Researcher: The target is a DUF5659 domain-containing protein from Chlamydiia, possibly a single domain of it: MKNDFKIIISSDLDYEDLCAEIYFDNQFVAILTQEKGFENLLIEIYPPENKKSWLFKFSEFENILKKAKEKLWEMQKK

The starting antibody Fv, numbered sequentially along each chain, is: VH: EVQLVESGGGLVQPGGSLRLSCAASGFTISDSAMHWVRQSPGKGLEWVARILVDDSLIRYADSVKGRFTISADTSKNTAYLQMNSLRAEDTAIYYCSREYPYLRNIIDYWGQGTLVTVSS VL: DIQMTQSPILLSASVGDRVTITCRASQDVGLHPAWYQQRTNGSPRLLIYSEDILMSGVPSRFSGSRSGTDFTLTISSLQPEDEADYYCQQSYKKPMTFGAGTKVEIK

Here is the predicted structure of the unmutated complex.
């Protein structure tokens, strides 16, 4: 269908600082958090709902992680 | 299969205290985030508190901060809401809730609710 | 806080009608709108999350959509069991907030 990633910057209930959320075909994949500073990002990865595991092309997933980090940095400058 | 059963509601005077319990079955609360959400005619649905049980990460709505305490006992698979210094505006049905495992901060299972009435 | 403004407050329709409920967010909420159903004397039930994804077991007559900051719940052919209150929710920005609700009645 679409087979695309989306990145959303949000403020989660658990976290004081902005977070970067990663979605694939509108299903939540992961959240990047920076509670210990941007240089010490953590990622929390969630399982897919209707599958045994996520299956992504390596280069596409690598690129989306990079983009999520960059977007998080850009948004917190505002 | 997932069930959440609240208890501990009742009538209490302003300034009083109540402890709500939420017995969970069909899943292990230590794997989950648990919420309390309340519902009143004046304010509708209002989020109250969240606990990420295994990490003891806790958050409260500003309206209850300092007065309410959310907690969990994993050996009993039970969550709690200790409510102190109760006010009339705390009158509501209180729902124990499980956060959807595949997303954050939305709720896939709600208990049947327990009524708390704060009145002179 | 992000305000979720629902309309209409009350909707009266016949079995078989197409009904729509709108929730306007006071700012962008990304893919965070969710919809809940609450029948009389019941607890809320999650219907739709991430704007348009149906929960397992929710009838296909329910759908979600977006236009800007307006999010819509649609019931394509209203059934008697759909008589309920409906609430939207956002979890994009803390604190999570809910709409005031839309009551759907069968004529």
């Amino acid at each position: 269908m679409k087979n695309d990633f989306k990145i959303i910057i949000s403020s989660d209930l658990d976290y004081e600082d902005l977070c970067a959320e990663i979605y694939f075909d509108n299903q939540f994949v992961a959240i990047l958090t920076q509670e210990k500073g941007f240089e010490n990002l953590l990622i929390e990865i969630y399982p897919p709902e209707n599958k045994k595991s996520w299956l992504f092309k390596f280069s596409e997933f690598e690129n989306i992680l990079k983009k999520a980090k960059e977007k998080l940095w850009e948004m917190q400058k505002k | 299969e997932v069930q959440l059963v609240e208890s501990g509601g009742g009538l209490v005077q302003p300034g009083g205290s109540l402890r709500l319990s939420c017995a969970a079955s069909g899943f292990t609360i230590s794997d989950s985030a648990m919420h309390w959400v309340r519902q009143s005619p004046g304010k509708g649905l209002e989020w109250v508190a969240r606990i990420l049980v295994d990490d003891s990460l806790i958050r409260y709505a500003d309206s209850v901060k300092g007065r309410f305490t959310i907690s969990a006992d994993t050996s009993k698979n039970t969550a709690y809401l200790q409510m102190n210094s109760l006010r009339a505006e705390d009158t509501a049905i209180y729902y124990c809730s499980r956060e959807y495992p595949y997303l954050r901060n939305i709720i896939d299972y709600w208990g049947q609710g327990t009524l708390v009435t704060v009145s002179s | 806080d992000i305000q979720m403004t629902q309309s209409p407050i009350l909707l009266s329709a016949s079995v078989g009608d197409r009904v729509t409920i709108t929730c306007r967010a006071s700012q962008d909420v990304g893919l965070h709108p969710a919809w809940y159903q609450q029948r009389t004397n019941g607890s809320p039930r999650l219907l739709i999350y991430s704007e348009d994804i149906l929960m397992s077991g929710v009838p296909s007559r329910f759908s979600g959509s977006r236009s800007g900051t307006d999010f819509t719940l649609t019931i394509s052919s209203l059934q008697p069991e759909d008589e309920a209150d409906y609430y939207c929710q956002q979890s994009y920005k803390k604190p999570m907030t809910f709409g005031a609700g839309t009551k759907v009645e069968i004529k």

Modeller: Nothing here is measured; all structures and effects on binding are computed.

Researcher: The first design combines VH N105K with VL L31Y and S50N. In CDR-H3, VH Asn105 hydrogen-bonds to target Asp12 and touches Leu13. VL Leu31 meets the target's Ile8, Tyr23 and Asn26, and VL Ser50 grazes the last two. Is association predicted to weaken or strengthen?

Modeller: To weaken, so the start remains our reference. No reliable pose emerges, but the larger side chains may crowd the interface.

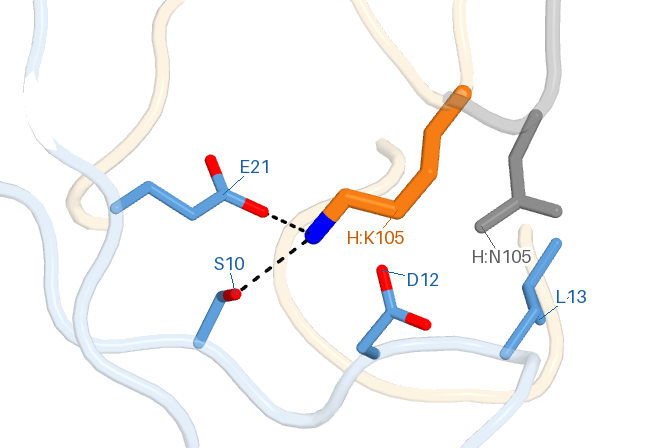
VH N105K near target Asp12 and Leu13, with the old side chain gray, the new one orange and target residues blue. Here and below, any dashes link polar atoms that lie close in one sampled model; a bond that most other predictions lack is treated as absent in the text.

Researcher: Next come VH L52R and P101L with VL S50Y. VH Leu52 has no lasting contact, VH Pro101 skims target Tyr46, and VL Ser50 skims target Tyr23 and Asn26. Are they expected to enhance or reduce affinity?

Modeller: To reduce it. The pose is uncertain, and such light original contacts don't explain the loss.

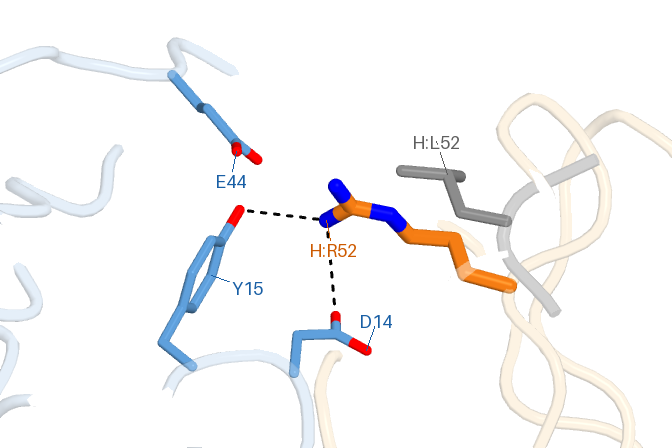
VH L52R near target Asp14, Tyr15 and Glu44.

Researcher: Any predicted binding penalty from VH L57V and R104P? VH Leu57 brushes target Asp14. VH Arg104 forms salt bridges with the target's Asp12, Asp14 and Glu44, lies against Phe28 and Ile31, and hydrogen-bonds to Tyr46.

Modeller: Yes, a penalty. The geometry is unresolved, but proline has no charge to offer that acidic cluster, a likely cost.

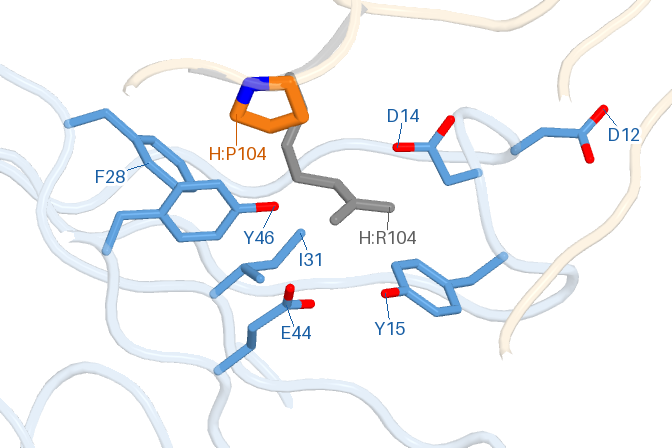
VH R104P among target Asp12, Asp14, Glu44 and Tyr46.

Researcher: VH Tyr100 hydrogen-bonds to target Glu49, and VL His32 to target Glu21 and Tyr23. What do VH Y100R and VL H32N do to modelled association?

Modeller: They weaken it greatly, leaving no dependable pose. Both new residues can donate hydrogen bonds, so reach and ring shape may matter too.

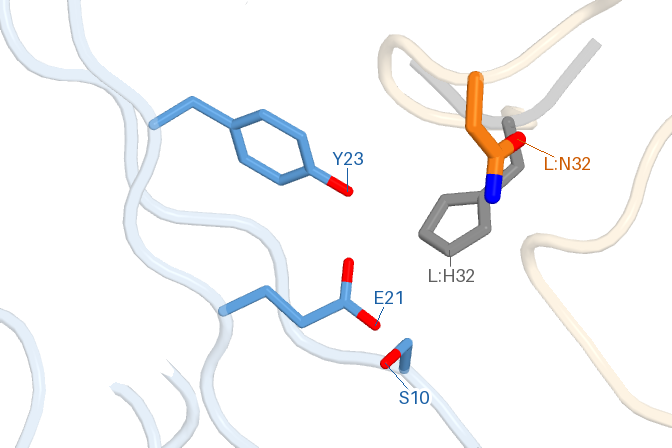
VL H32N near target Glu21 and Tyr23.

Researcher: Take VH Y102G and L103Y with VL I53V. VH Tyr102 covers target Pro47, Pro48 and Glu49, VH Leu103 meets target Phe28, and VL Ile53 meets target Asn26. Enhancing or reducing?

Modeller: Expected to be strongly reducing, with no trustworthy placement. Glycine removes a ring suited to stacking on prolines and may loosen CDR-H3, though the other substitutions could contribute.

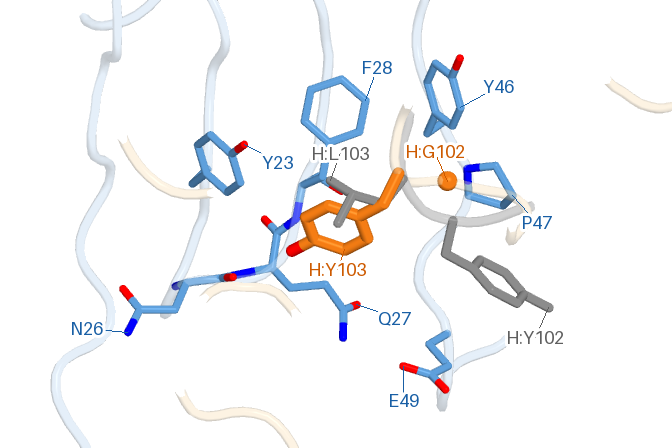
VH Y102G and L103Y, overlaid on the reference pose, near target Phe28, Pro47 and Glu49.

Researcher: Any penalty from VL L31I and D52I? VL Leu31 rests against target Ile8, Tyr23 and Asn26, while VL Asp52 just reaches that asparagine.

Modeller: None is predicted, and no bonus, so the reference stays. VL Ile31 keeps the same partners and VL Ile52 settles against target Asn26. VL His32 also gains target Ile8, and VL Ser50 a backbone hydrogen bond to target Asn26. The patch seems to accept either leucine or isoleucine at VL 31.

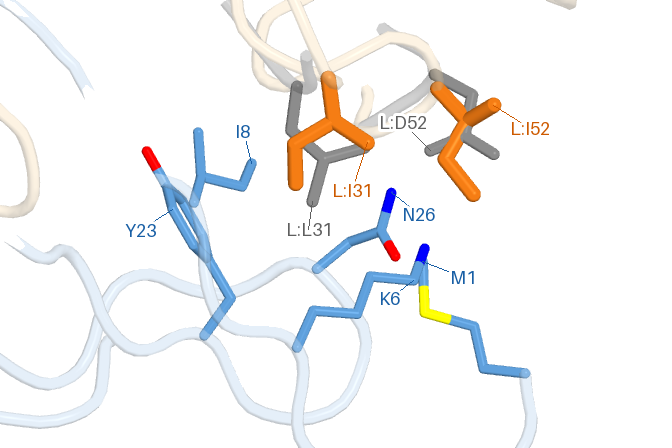
VL L31I and D52I beside target Ile8, Tyr23 and Asn26.

Researcher: Now VH Y100I and N105S with VL D52N. The original VH residues hydrogen-bond to target Glu49 and Asp12 respectively, and VL Asp52 grazes target Asn26. Weaker or stronger?

Modeller: Much weaker in the prediction, and the pose is unclear. Isoleucine's side chain cannot hydrogen-bond and serine may fall short, so both links could be lost.

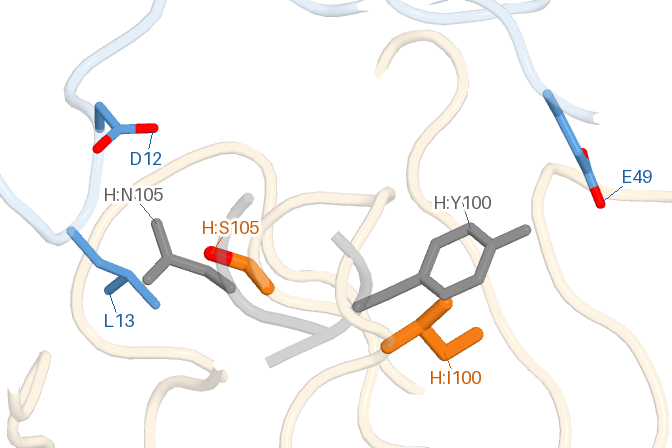
VH N105S and Y100I with target Asp12, Leu13 and Glu49.

Researcher: What is expected of VH R59L and P101L with VL K93Y? VH Arg59 hydrogen-bonds to the backbone of target Leu13 and Asp14, VH Pro101 skims target Tyr46, and VL Lys93 touches target Ser11.

Modeller: Reduced affinity, without a credible pose. Removing positive charges beside an acidic loop is one plausible cause.

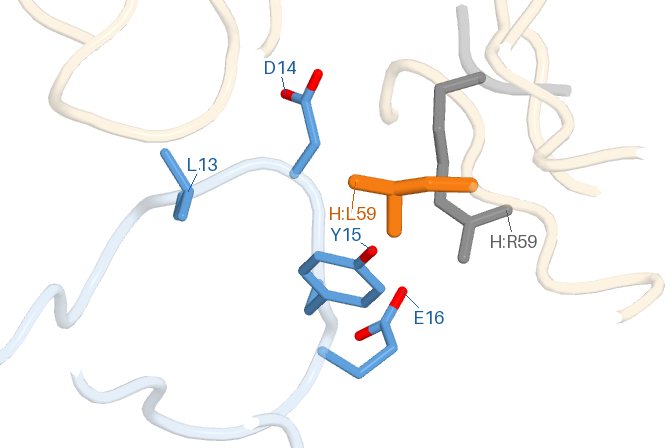
VH R59L near target Leu13, Asp14 and Glu16.

Researcher: VH Arg50 touches target Leu13 and forms a salt bridge with Asp14, while VH Tyr100 bonds to target Glu49. Any penalty from VH R50Y and Y100M?

Modeller: Yes, a large predicted one. No arrangement is convincing, but tyrosine cannot form that salt bridge, and methionine lacks the hydroxyl. Every replacement of VH Tyr100 so far accompanies a large loss, though never alone.

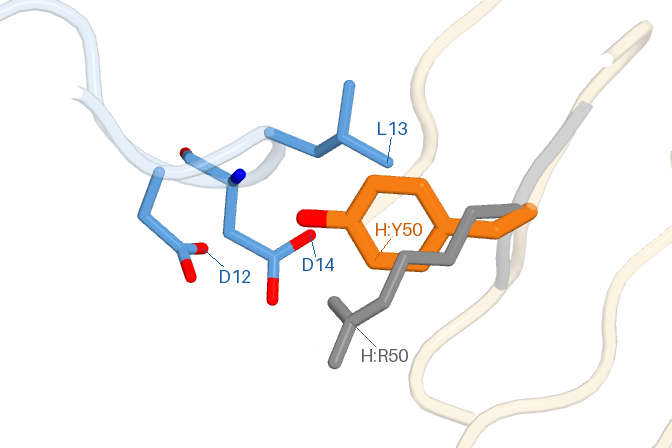
VH R50Y, overlaid on the reference pose, near target Asp12, Leu13 and Asp14.

Researcher: Consider VH P101L with VL I53S and K94N. VH Pro101 brushes target Tyr46, and VL Ile53 touches target Asn26. VL Lys94 pairs backbones with target Ser11, lies along Asp12 and Leu13, bonds to Tyr15's backbone and forms a salt bridge with Glu16. Does association weaken or strengthen?

Modeller: It is predicted to weaken, and the pose is doubtful. Asparagine could keep the backbone pairing but lacks lysine's reach and charge. The other substitutions may share the blame.

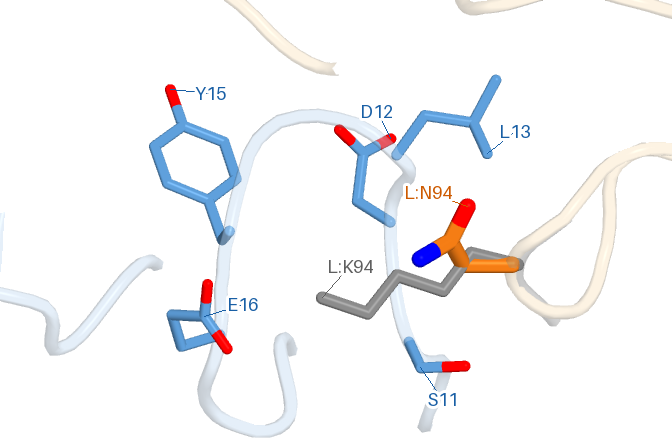
VL K94N near target Ser11, Tyr15 and Glu16.

Researcher: Next are VL G30D, Y92K and M96L. VL Gly30 grazes target Ile8. VL Tyr92 covers target Ile8, Ile9 and Ser10 and bonds to the backbones of Ile9 and Ser11. VL Met96 meets target Leu13. Enhancing or reducing?

Modeller: Expected to be strongly enhancing, and this becomes the reference. VL Asp30 now rests on target Ile8, and VL Leu96 keeps target Leu13. VL Lys92 retains only target Ser10 and the Ser11 backbone pairing, while VH Arg59 loses its bond to target Leu13. These contacts don't explain the gain, though added positive charge in CDR-L3 may suit the acidic loop nearby.

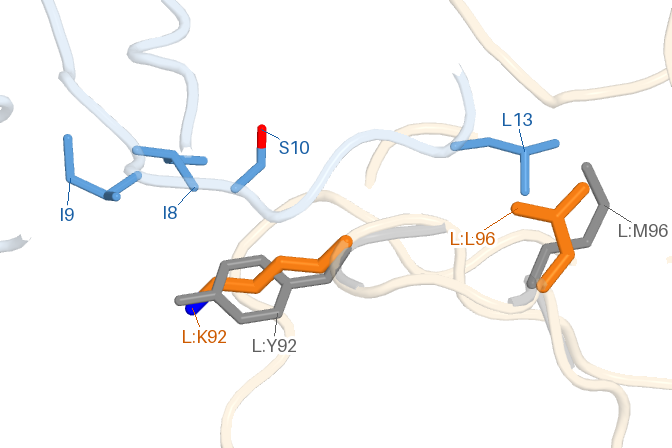
VL Y92K and M96L beside target Ile8, Ser10 and Leu13.

Researcher: Any penalty from VH D55K and VL I53L? VH Asp55 has no persistent partner, and VL Ile53 touches target Asn26.

Modeller: None; it's a predicted bonus, and both are carried forward. VL Leu53 reaches target Gln27 as well as Asn26, whose backbone gains a bond from VL Ser50. VH Lys55 makes no stable contact, but the charge reversal may suit this acidic surface from a distance.

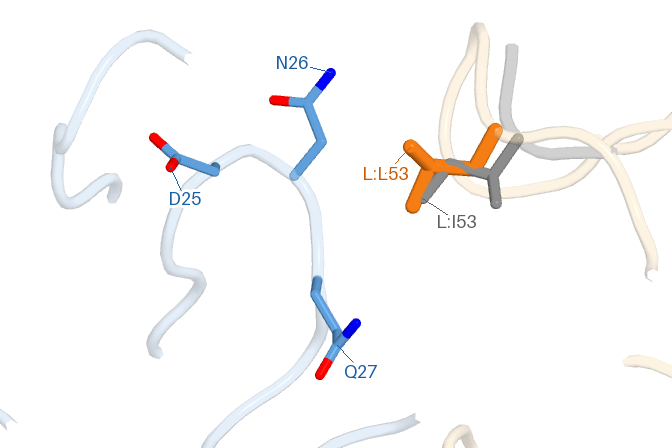
VL I53L beside target Asn26 and Gln27.

Researcher: On that reference, take VH L57V and R104P with VL D52I. VH Leu57 skims target Asp14, VH Arg104 holds the acidic cluster and its hydrophobic neighbours, and VL Asp52 now hydrogen-bonds to target Asn26. Weaker or stronger?

Modeller: Far weaker, as modelled. VH Pro104 still touches target Phe28 and Tyr46, but the salt bridges and hydrogen bond vanish, probably the main cost. VH Val57 has no lasting partner, VL Ile52 merely rests on target Asn26, and VL Lys93 leaves target Ser11.

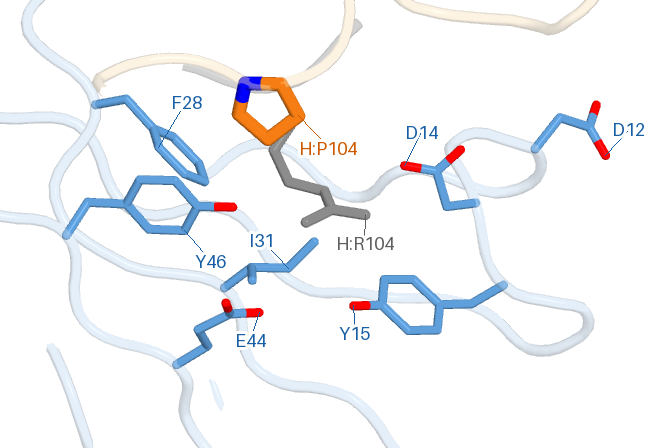
VH R104P near target Asp12, Asp14, Phe28, Glu44 and Tyr46.

Researcher: What about VH R104T with VL K92P? VH Arg104 bridges target Asp12, Asp14 and Glu44, and VL Lys92 touches target Ser10 and pairs backbones with Ser11.

Modeller: Expected to be sharply affinity-reducing, with no well-defined pose. Threonine is short and uncharged, and proline lacks a backbone NH and may distort the pairing. Either could be responsible.

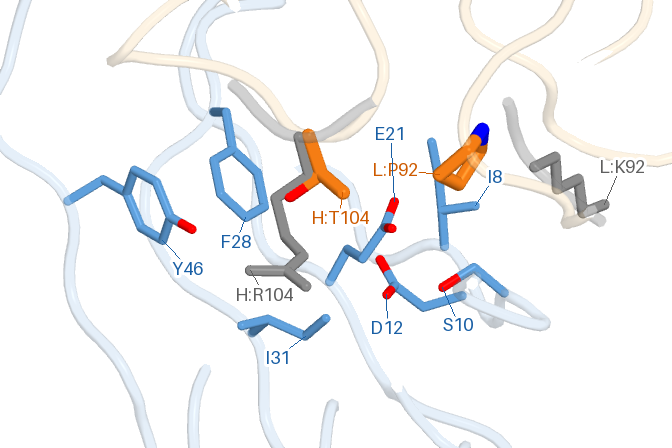
VH R104T and VL K92P, overlaid on the reference pose, near target Ser10, Asp12 and Tyr46.

Researcher: Any penalty from VH P101R with VL K94R and L96T? VH Pro101 grazes target Tyr46, and VL Lys94 bonds to the backbones of target Ser11 and Tyr15. Both VL Lys94 and Leu96 touch target Leu13.

Modeller: Yes, the prediction shows one. VL Arg94 keeps its contacts and adds target Glu16, while VH Arg101 only brushes target Tyr46 and Pro47. VL Thr96 scarcely reaches target Leu13, and VH Tyr100 sits less closely against target Glu49. Poorer hydrophobic cover or an altered CDR-H3 could outweigh the additions.

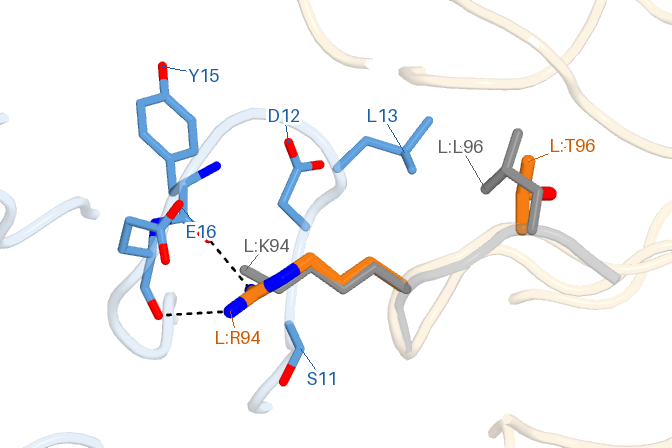
VL K94R and L96T beside target Leu13, Tyr15 and Glu16.

Researcher: VH Leu103 meets target Phe28, VL Asp52 bonds to target Asn26, and VL Lys93 touches target Ser11. Do VH L103Q, VL D52T and VL K93R weaken or strengthen association?

Modeller: They are predicted to do neither, so the reference stands. Each new residue keeps the old contact, suggesting some latitude at these positions.

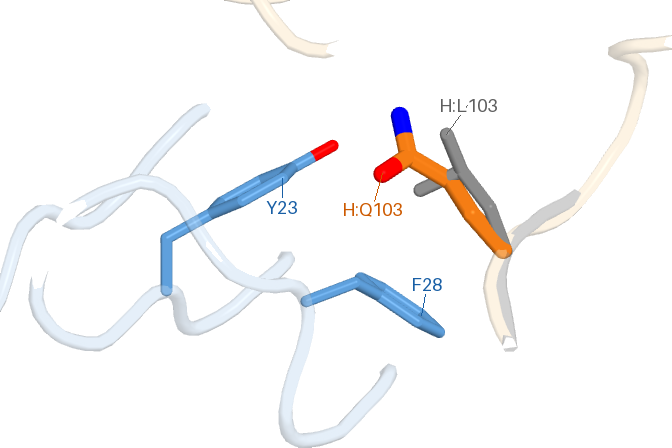
VH L103Q near target Tyr23 and Phe28.

Researcher: Now VH R59K with VL Y49F and L53M. VH Arg59 bonds to the backbone of target Leu13 and Asp14, framework VL Tyr49 bonds to target Glu49, and VL Leu53 touches target Asn26 and Gln27. Enhancing or reducing?

Modeller: Expected to be strongly reducing. VH Lys59 stays in contact but loses the backbone bonds, and VL Phe49, lacking a hydroxyl, hardly reaches target Glu49. VL Met53 loses target Gln27, and VL His32 its bond to target Tyr23. Even conservative substitutions can apparently remove the very groups that matter.

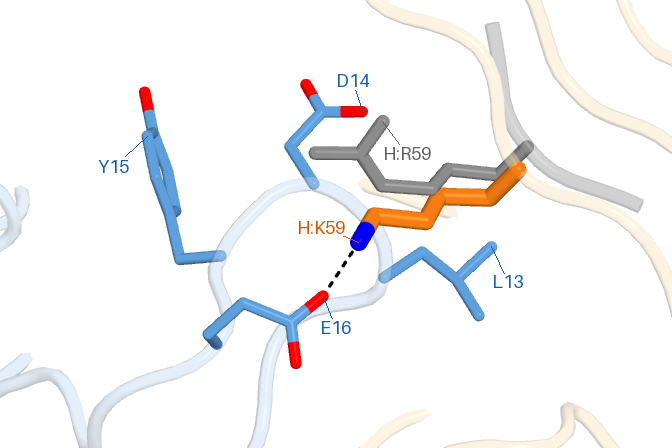
VH R59K beside target Leu13 and Asp14.

Researcher: Any penalty from VH L52N and L57V with VL L31I? Both VH leucines now graze target Asp14, and VL Leu31 meets target Ile8, Tyr23 and Asn26.

Modeller: None; it's a predicted bonus, giving a new reference. VH Asn52 hydrogen-bonds to target Asp14, VH Val57 nestles against it, and VL Ile31 adds target Lys6. VH Lys55 gains target Tyr15 and a salt bridge to Glu44, while VH Arg59 trades its contact with target Asp14 for a salt bridge to Glu16. Better polar pairing around the acidic loop probably helps, though no substitution is isolated.

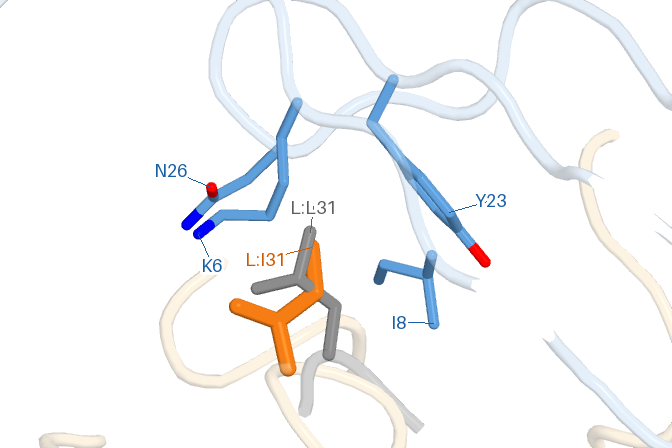
VL L31I beside target Lys6, Ile8, Tyr23 and Asn26.

Researcher: Which design is best overall?

Modeller: That last one, with a confidently modelled interface and far better predicted binding than the start. It carries VH L52N, D55K and L57V, and VL G30D, L31I, I53L, Y92K and M96L: VH: EVQLVESGGGLVQPGGSLRLSCAASGFTISDSAMHWVRQSPGKGLEWVARINVDKSVIRYADSVKGRFTISADTSKNTAYLQMNSLRAEDTAIYYCSREYPYLRNIIDYWGQGTLVTVSS VL: DIQMTQSPILLSASVGDRVTITCRASQDVDIHPAWYQQRTNGSPRLLIYSEDLLMSGVPSRFSGSRSGTDFTLTISSLQPEDEADYYCQQSKKKPLTFGAGTKVEIK

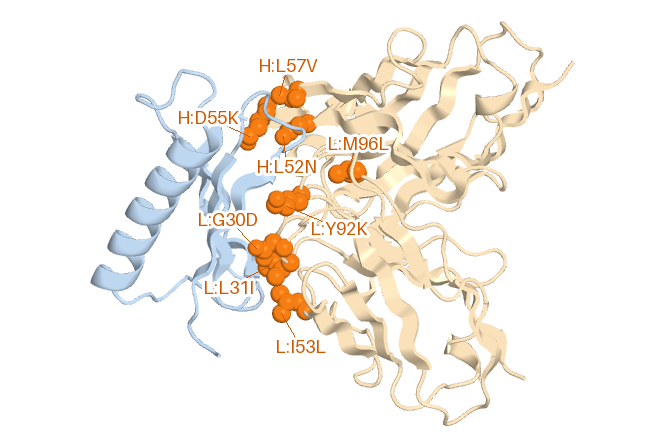
The final complex, with the target pale blue, the binder pale orange and side chains differing from the start as orange spheres.

Researcher: What does this target want from a binder?

Modeller: The predictions favor positive charges and hydrogen-bond donors around the target's Asp12, Asp14, Glu16 and Glu44, supplied by VH Arg104, Arg50, Arg59, Lys55, Asn52 and Asn105. They favor the hydroxyls of VH Tyr100 and VL Tyr49 at target Glu49, VH Tyr102 over the target's prolines, and VL His32 at target Glu21.

Target Leu13 appears to want hydrophobic cover from VH Trp47 and VL Leu96, and target Ser11 wants backbone pairing with VL Lys92 and Lys94. Branched aliphatic residues suit VL 31 and 53, and VL Asp30 ends up paired with target Lys6.

Since substitutions always come in groups, individual roles remain inferences. The predictions argue against removing VH Arg104 or those hydroxyls, replacing VH Pro101, enlarging VL Ser50, or putting proline where backbones pair.